# Substitutions in a minibinder against a Lactiplantibacillus HicB antitoxin

Target, a HicB family antitoxin of a type II toxin-antitoxin system: MLVSYPALFYYDSSESVPFFITFPDFKNSSTQGKNVTDAMAMATDWLGINGADYLENGHMIPAPSALAVISLKQNNPYPNDLHYDSEQSFKSMVLVDLEAYLNGKTKVQKKLSQFRSR

Starting minibinder, 63 residues: SKTDDRLRFLYLRAKREGVPLPPGDPVDVVRAILNSVPGFDFDKDVSSMTADELLDLIERAAA

A model of the two together, with the target as the first chain:
Amino acid sequence: MLVSYPALFYYDSSESVPFFITFPDFKNSSTQGKNVTDAMAMATDWLGINGADYLENGHMIPAPSALAVISLKQNNPYPNDLHYDSEQSFKSMVLVDLEAYLNGKTKVQKKLSQFRSR
Amino acid sequence: SKTDDRLRFLYLRAKREGVPLPPGDPVDVVRAILNSVPGFDFDKDVSSMTADELLDLIERAAA
């Protein structure tokens, strides 16, 4: 089952892991990334894990917002704690196959990612 | 909070990977596990470590 959701990629160079990622359609969404490529991979992983959790518990997954209606400023979930450089921050749609995450498949994906990073 | 949401995600990841986790609130459980790690400074290390690195600590501490 392919799904896509908009995500916000907040960049802060003062953090050792500089990208903080949120999904406006989900409550309590948070993950991090070292660079753009890693942040996109972490966003996919977050969405896959949480989307699969909704399905496995019989819950309705939130409807995705259009990318055009969200913004870094308007949808900042932690405006007092989440600071960012608007020039290096961005928004993007994130695509995931939820079937790949059903029944704890994230362990296999994590091992392959760790292998490739060496 | 930002940190609480990160800990909640770590709990969900650990549980899905079969890590034995004690009963309780997900945020409180993960915070207690990480604070049990020798030399772990929660306020500094949580913000400076990736979800994968934190999960590895949780897995070892819970084993």

The starting binder met the target mainly through its first helix. Binder Lys2, Asp5 and Arg6 lay against target Phe20, Asn28, Ser30, Gln32 and Tyr78, while binder Phe9, Leu12 and Arg13 covered a helical surface around target Trp46 and Ile49. Binder Arg16 reached target Glu56 and Tyr101.

All structures and binding changes described here were computational predictions rather than experimental observations. Each mutant was made from, and compared with, the best design so far, termed the incumbent.

## Mutant 1: p.Glu59Ala

For the p.Glu59Ala mutant, the predicted strength of binding persisted. Glu59, in binder helix 4, had only grazed target Lys110, and alanine made no lasting contact, suggesting that the acid contributed little here. The starting design remained the incumbent.

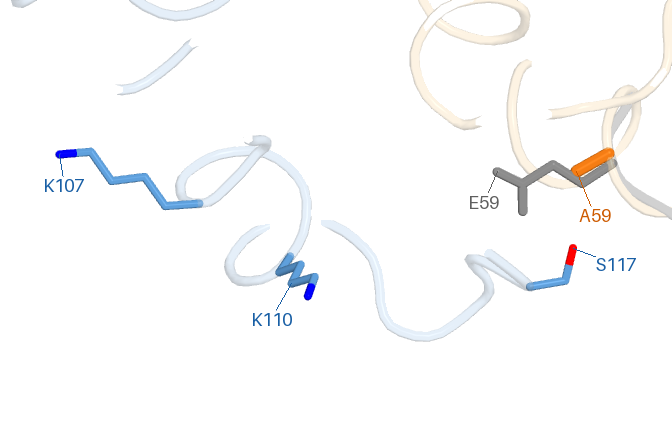
Binder p.Glu59Ala, with the old side chain in gray, the new one in orange, and target Lys107, Lys110 and Ser117 in blue. In every panel, a dashed line is a polar contact in that particular model; the text goes by what most predictions agree on, which may be fewer bonds.

## Mutant 2: p.Arg8Tyr + p.Arg16His

The main finding for p.Arg8Tyr + p.Arg16His was that it weakened the modelled interaction. Binder Arg8 had brushed target Asn28, whereas Arg16 had formed a salt bridge with target Glu56 and a hydrogen bond to the Tyr101 backbone. Shorter, mostly neutral histidine might have sustained neither, but the mutant could not be placed reliably and the substitutions were not separated.

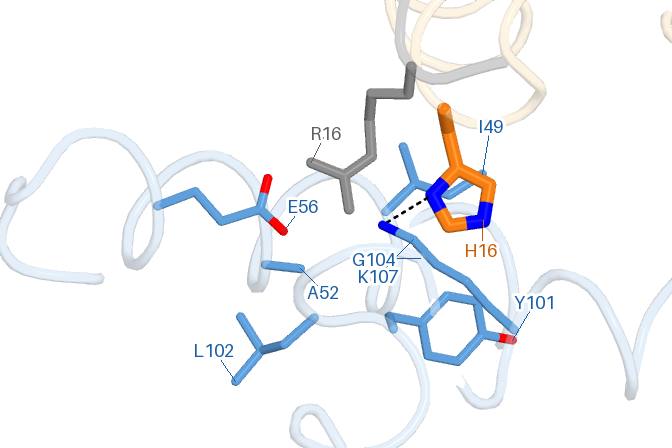
Binder p.Arg16His near target Ile49, Glu56 and Tyr101.

## Mutant 3: p.Leu12Val + p.Thr50Asp

Predicted binding by p.Leu12Val + p.Thr50Asp trailed far behind that of the incumbent. Leu12, in binder helix 1, had rested on target Ile49 and Asp53, and the binder's loop residue Thr50 on target Val17 and Lys34. Valine's shorter reach or the cost of burying aspartate could have been responsible, although no dependable structure emerged to distinguish them.

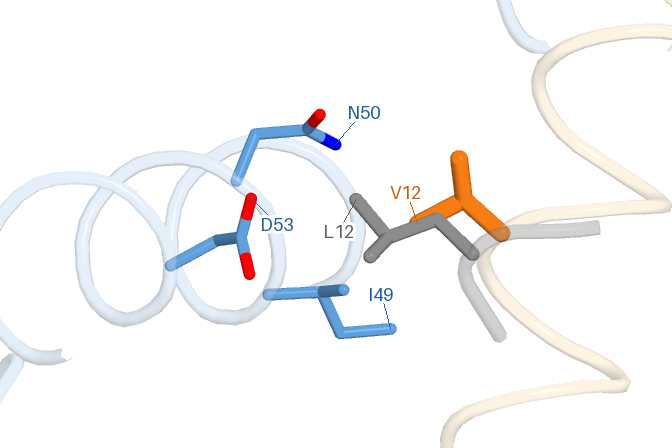
Binder p.Leu12Val with target Ile49, Asn50 and Asp53.

## Mutant 4: p.Glu17Arg

After p.Glu17Arg, the binder was predicted to hold the target more loosely than the incumbent did. Glu17, in binder helix 1, had made marginal contact with target Thr106 and Lys110. Reversing its charge may have introduced repulsion from that lysine, but the mutant's placement was uncertain.

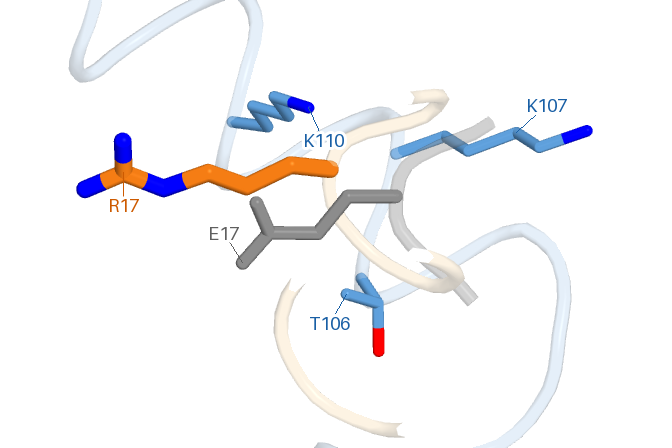
Binder p.Glu17Arg beside target Thr106, Lys107 and Lys110.

## Mutant 5: p.Leu12Tyr

The prediction marked p.Leu12Tyr as probably a much worse binder. A large ring with a polar tip replaced the binder leucine that had fitted against target Ile49 and Asp53. Crowding against the target helix was a plausible cause, though no trustworthy arrangement of the complex was obtained.

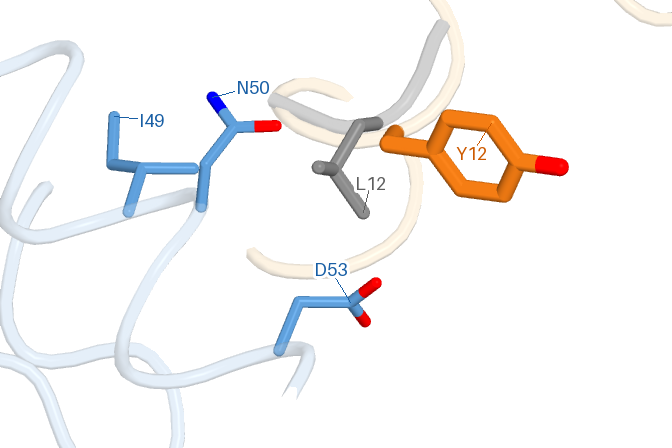
Binder p.Leu12Tyr, laid onto the earlier design's pose, with target Ile49, Asn50 and Asp53.

## Mutant 6: p.Arg16Lys + p.Glu17Asp

The p.Arg16Lys + p.Glu17Asp mutant was expected to bind the target less well. Both substitutions preserved charge, so charge alone appeared insufficient at this end of binder helix 1. Lysine may have failed to span target Glu56 and the Tyr101 backbone, or aspartate may have destabilized the binder helix. The new contacts could not be determined.

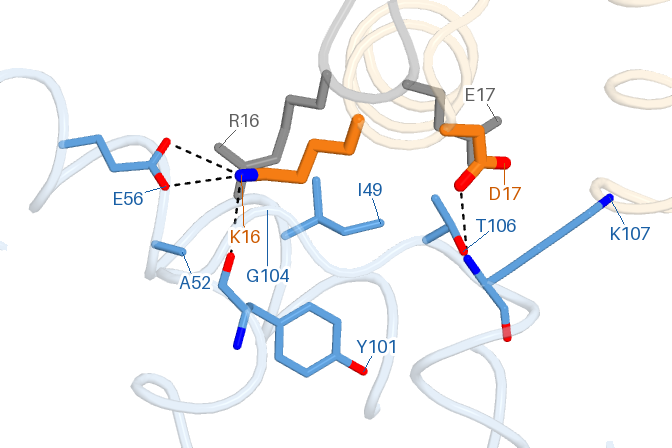
Binder p.Arg16Lys + p.Glu17Asp near target Glu56, Tyr101, Thr106 and Lys107.

## Mutant 7: p.Ala51Pro

For the p.Ala51Pro mutant, the computed strength of binding grew. Ala51, at the start of binder helix 4, had lacked a stable target contact, whereas proline settled against target Gln32. Proline generally suits the first turn of a helix, so it may have stiffened the backbone while adding contact surface. This mutant became the incumbent.

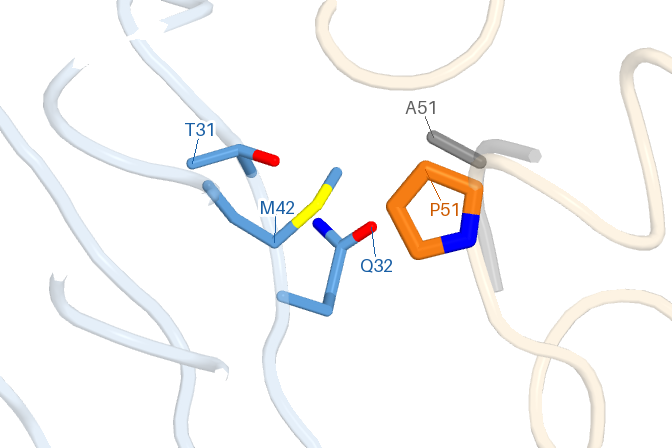
Binder p.Ala51Pro with target Thr31, Gln32 and Met42.

## Mutant 8: p.Phe9Trp

The key point about p.Phe9Trp was that it weakened the predicted interaction. Phe9, in binder helix 1, had nestled against target Thr31, Trp46 and Ile49. Tryptophan kept these partners and added a hydrogen bond to Thr31, while binder Arg16 gained contact with target Ile49. The contacts did not explain the loss, though the larger ring may have fitted with strain.

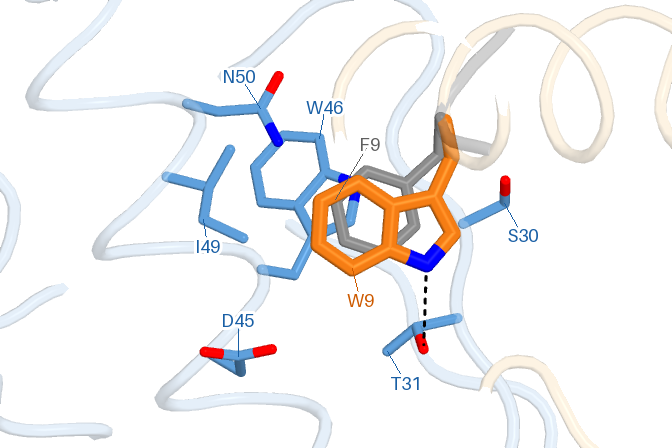
Binder p.Phe9Trp among target Thr31, Asp45, Trp46 and Ile49.

## Mutant 9: p.Lys2Pro + p.Arg16Tyr

Modelled binding by p.Lys2Pro + p.Arg16Tyr fell far short of the incumbent's. The pair altered both ends of binder helix 1, where Lys2 had leaned on target Phe20 and Tyr78, and Arg16 had bonded to target Glu56 and Tyr101. Tyrosine could not supply arginine's charge, but the binding mode was unresolved and this mutant alone implicated neither substitution specifically.

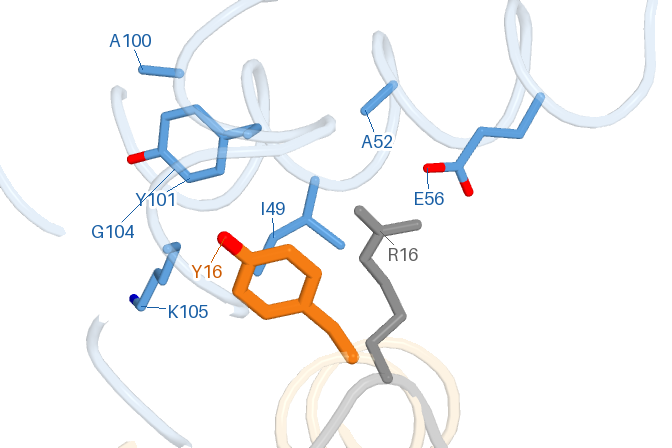
Binder p.Arg16Tyr near target Ile49, Glu56 and Tyr101.

## Mutant 10: p.Ser47Tyr

After p.Ser47Tyr, the binder's predicted grip was looser than the incumbent's. Ser47, in binder helix 3, had skimmed target Glu15 and Ser16, and tyrosine merely extended this glancing contact to target Val17. The ring apparently found no snug seat on that loop, although the cause of the loss was unclear.

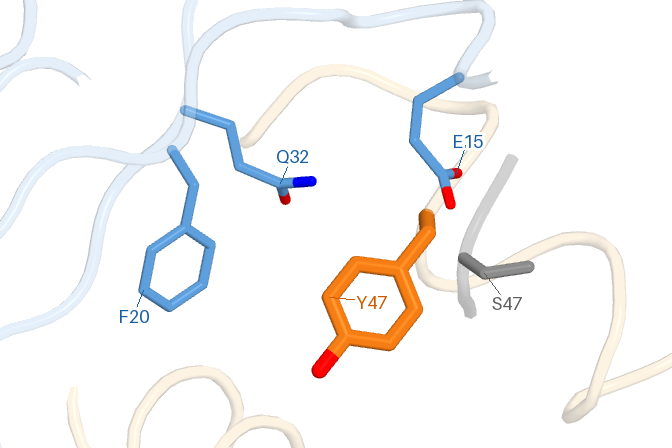
Binder p.Ser47Tyr with target Glu15, Phe20 and Gln32.

## Mutant 11: p.Lys2Pro

On its own, p.Lys2Pro was computed to give a much poorer binder. Proline retained lysine's contact with target Phe20 and Tyr78, but binder Arg6 lost its hold on Phe20. Elsewhere, binder Arg16 met target Ile49, and binder Glu53 formed a salt bridge with target Lys34. Disturbed packing around Phe20 may have outweighed those additions.

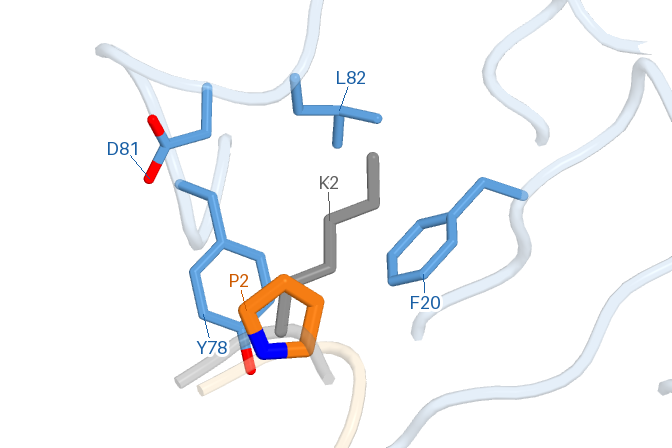
Binder p.Lys2Pro beside target Phe20, Tyr78, Asp81 and Leu82.

## Mutant 12: p.Arg16Ile

The p.Arg16Ile mutant bound the target worse, according to the prediction. Isoleucine touched target Thr106 but gave up the salt bridge to Glu56 and the hydrogen bond to the Tyr101 backbone. This isolated substitution suggested that binder position 16 benefited from arginine's long, hydrogen-bonding side chain, consistent with the paired mutants carrying histidine, lysine or tyrosine there.

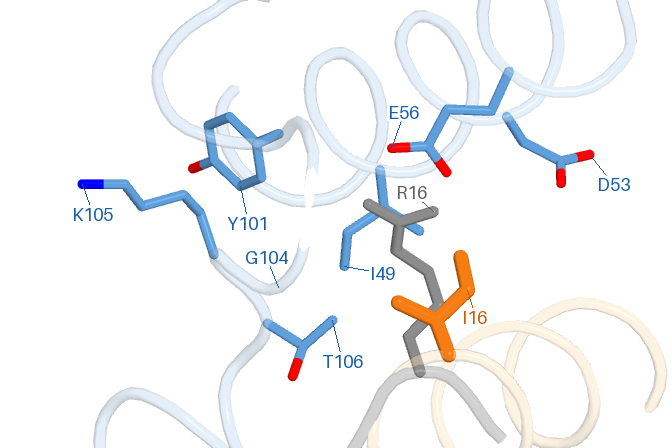
Binder p.Arg16Ile near target Glu56, Tyr101 and Thr106.

## Mutant 13: p.Thr50Trp

For the p.Thr50Trp mutant, the expected strength of binding shrank sharply. Thr50, in the loop before binder helix 4, had sat against target Val17 and Lys34. That space may have been too small for an indole ring, but the modelled complex was too uncertain to show this.

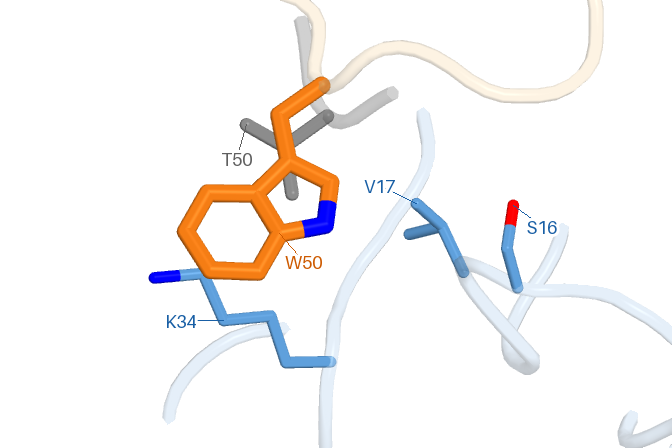
Binder p.Thr50Trp with target Ser16, Val17 and Lys34.

## Mutant 14: p.Arg6Ile + p.Ser47Arg

The main finding for p.Arg6Ile + p.Ser47Arg was that it greatly strengthened the predicted interaction. Binder Arg6 had contacted target Phe20 and Gln32, with a backbone hydrogen bond to Ser30. Isoleucine instead lay across Phe20, Ser30, Thr31 and Gln32, plausibly a better nonpolar cover for these strands. Binder Arg47 exchanged serine's faint loop contacts for a hydrogen bond to target Gln32.

Binder Ser1 and Lys2 also gained hydrogen bonds to target Tyr78 and Asp81, respectively. Meanwhile, binder Phe9 parted from target Ile49, binder Thr50 from target Val17, and binder Arg16 from target Glu56. Neither substitution could be credited alone, and both entered the incumbent.

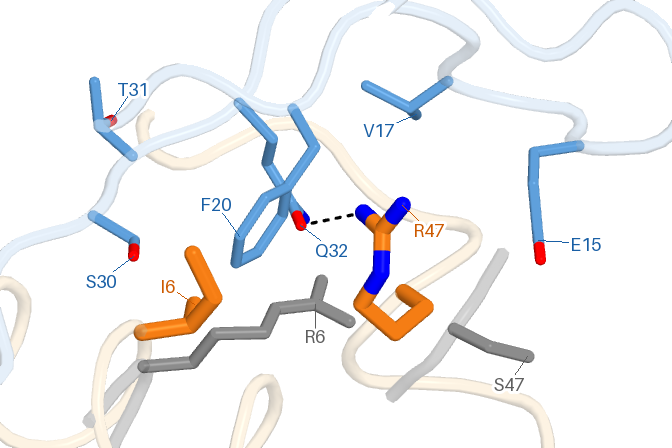
Binder p.Arg6Ile + p.Ser47Arg with target Phe20, Ser30, Thr31 and Gln32.

## Mutant 15: p.Lys2Pro

Predicted binding by p.Lys2Pro in this background resembled that of the incumbent. Proline stayed against target Phe20, Tyr78 and Asp81 but lacked lysine's contact with Leu82 and its salt bridge and hydrogen bond to Asp81. Binder Arg47 newly touched target Glu15. The contrast with mutant 11 suggested that tolerance of proline depended on the surrounding interface. Lys2 was retained.

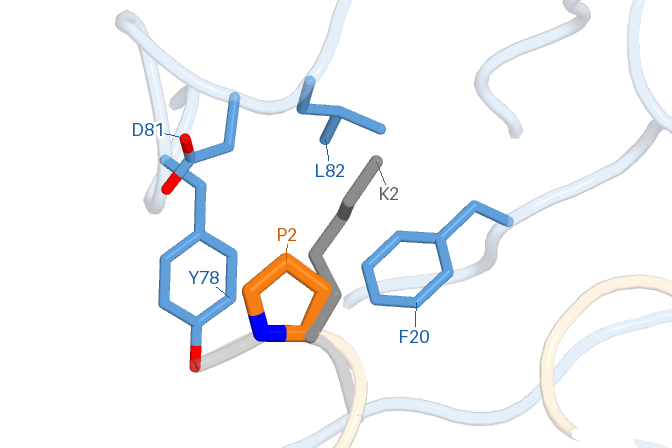
Binder p.Lys2Pro with target Phe20, Tyr78, Asp81 and Leu82.

## Mutant 16: p.Glu17Val

After p.Glu17Val, the binder was modelled as holding the target more tightly than the incumbent did. Binder Glu17 had no persistent partner, whereas valine packed against target Val108. Binder Arg13 gained contact with target Met42 and Val108, and binder Arg16 bonded to the target Thr106 backbone. Binder Leu12 and Arg16 lost packing against target Asp53 and Tyr101, respectively. A compact nonpolar residue seemed to suit this target loop better than the charged ones tried, and valine was carried forward.

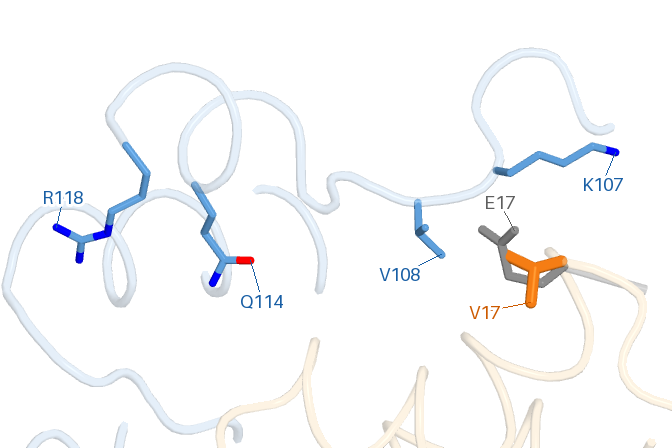
Binder p.Glu17Val near target Lys107, Val108, Gln114 and Arg118.

## Mutant 17: p.Ser1Ile + p.Phe9Leu

The prediction classed p.Ser1Ile + p.Phe9Leu as probably a far worse binder. Binder Ser1 had made a backbone hydrogen bond to target Tyr78, and binder Phe9 had rested on target Thr31, Asp45 and Trp46. Leucine may have underfilled the aromatic ring's place, but no reliable geometry was available and the terminal substitution could also have contributed.

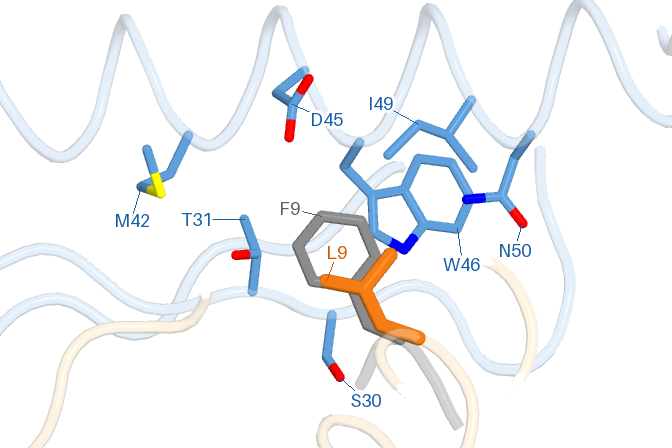
Binder p.Phe9Leu among target Thr31, Asp45, Trp46 and Ile49.

## Mutant 18: p.Lys2His

The p.Lys2His mutant was expected to bind the target less well. Histidine kept target Phe20 and Tyr78 but lost Asp81 and Leu82, while binder Ser48 gained a backbone hydrogen bond to target Ser16. Proline had given up the Asp81 salt bridge without evident cost in mutant 15, so charge alone was an unlikely explanation. Packing against Asp81, which that proline preserved, may have mattered more.

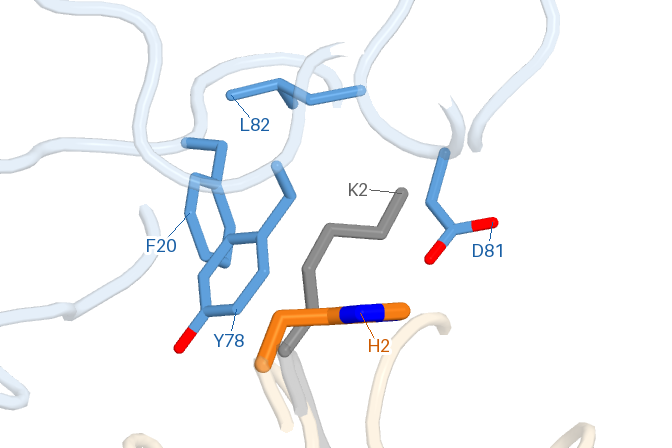
Binder p.Lys2His beside target Phe20, Tyr78, Asp81 and Leu82.

## Final design: p.Arg6Ile + p.Glu17Val + p.Ser47Arg + p.Ala51Pro

The best design overall was mutant 16: SKTDDILRFLYLRAKRVGVPLPPGDPVDVVRAILNSVPGFDFDKDVRSMTPDELLDLIERAAA

It was predicted to bind far better than the starting design, with a confidently modelled interface.

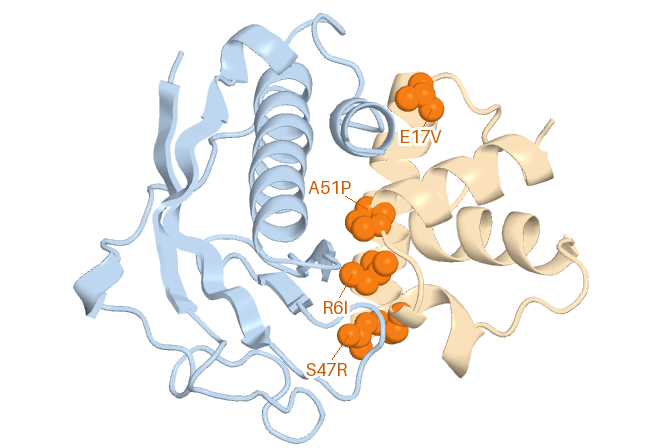
The whole final complex, with the target in pale blue, the binder in pale orange, and side chains differing from the start as orange spheres.

## What the predictions favored

Binder helix 1 carried much of the interface, and the predictions favored closely fitted nonpolar side chains along it: Ile6 on the target strands around Phe20 and Gln32, Phe9 against target Trp46, Leu12 on target Ile49, and Val17 on target Val108. Arginine was preferred at binder position 16, where it bonded to the target backbone. Lysine was the most dependable choice at position 2, beside target Phe20, Tyr78 and Asp81.

Around target Gln32, the favored binder offered a hydrogen-bonding Arg47, tested only alongside Ile6, and a rigid Pro51, with a small Thr50 nearby. Binder Arg13 formed a salt bridge with target Asp45, and binder Asp56 and Glu59 with target Lys110, although their value in the final design was untested.

The predictions disfavored bulkier aromatics at binder positions 9, 12, 47 and 50, arginine at 17, histidine at 2, and replacement of Arg16. Proline at position 2 was tolerated only once Ile6 and Arg47 were present.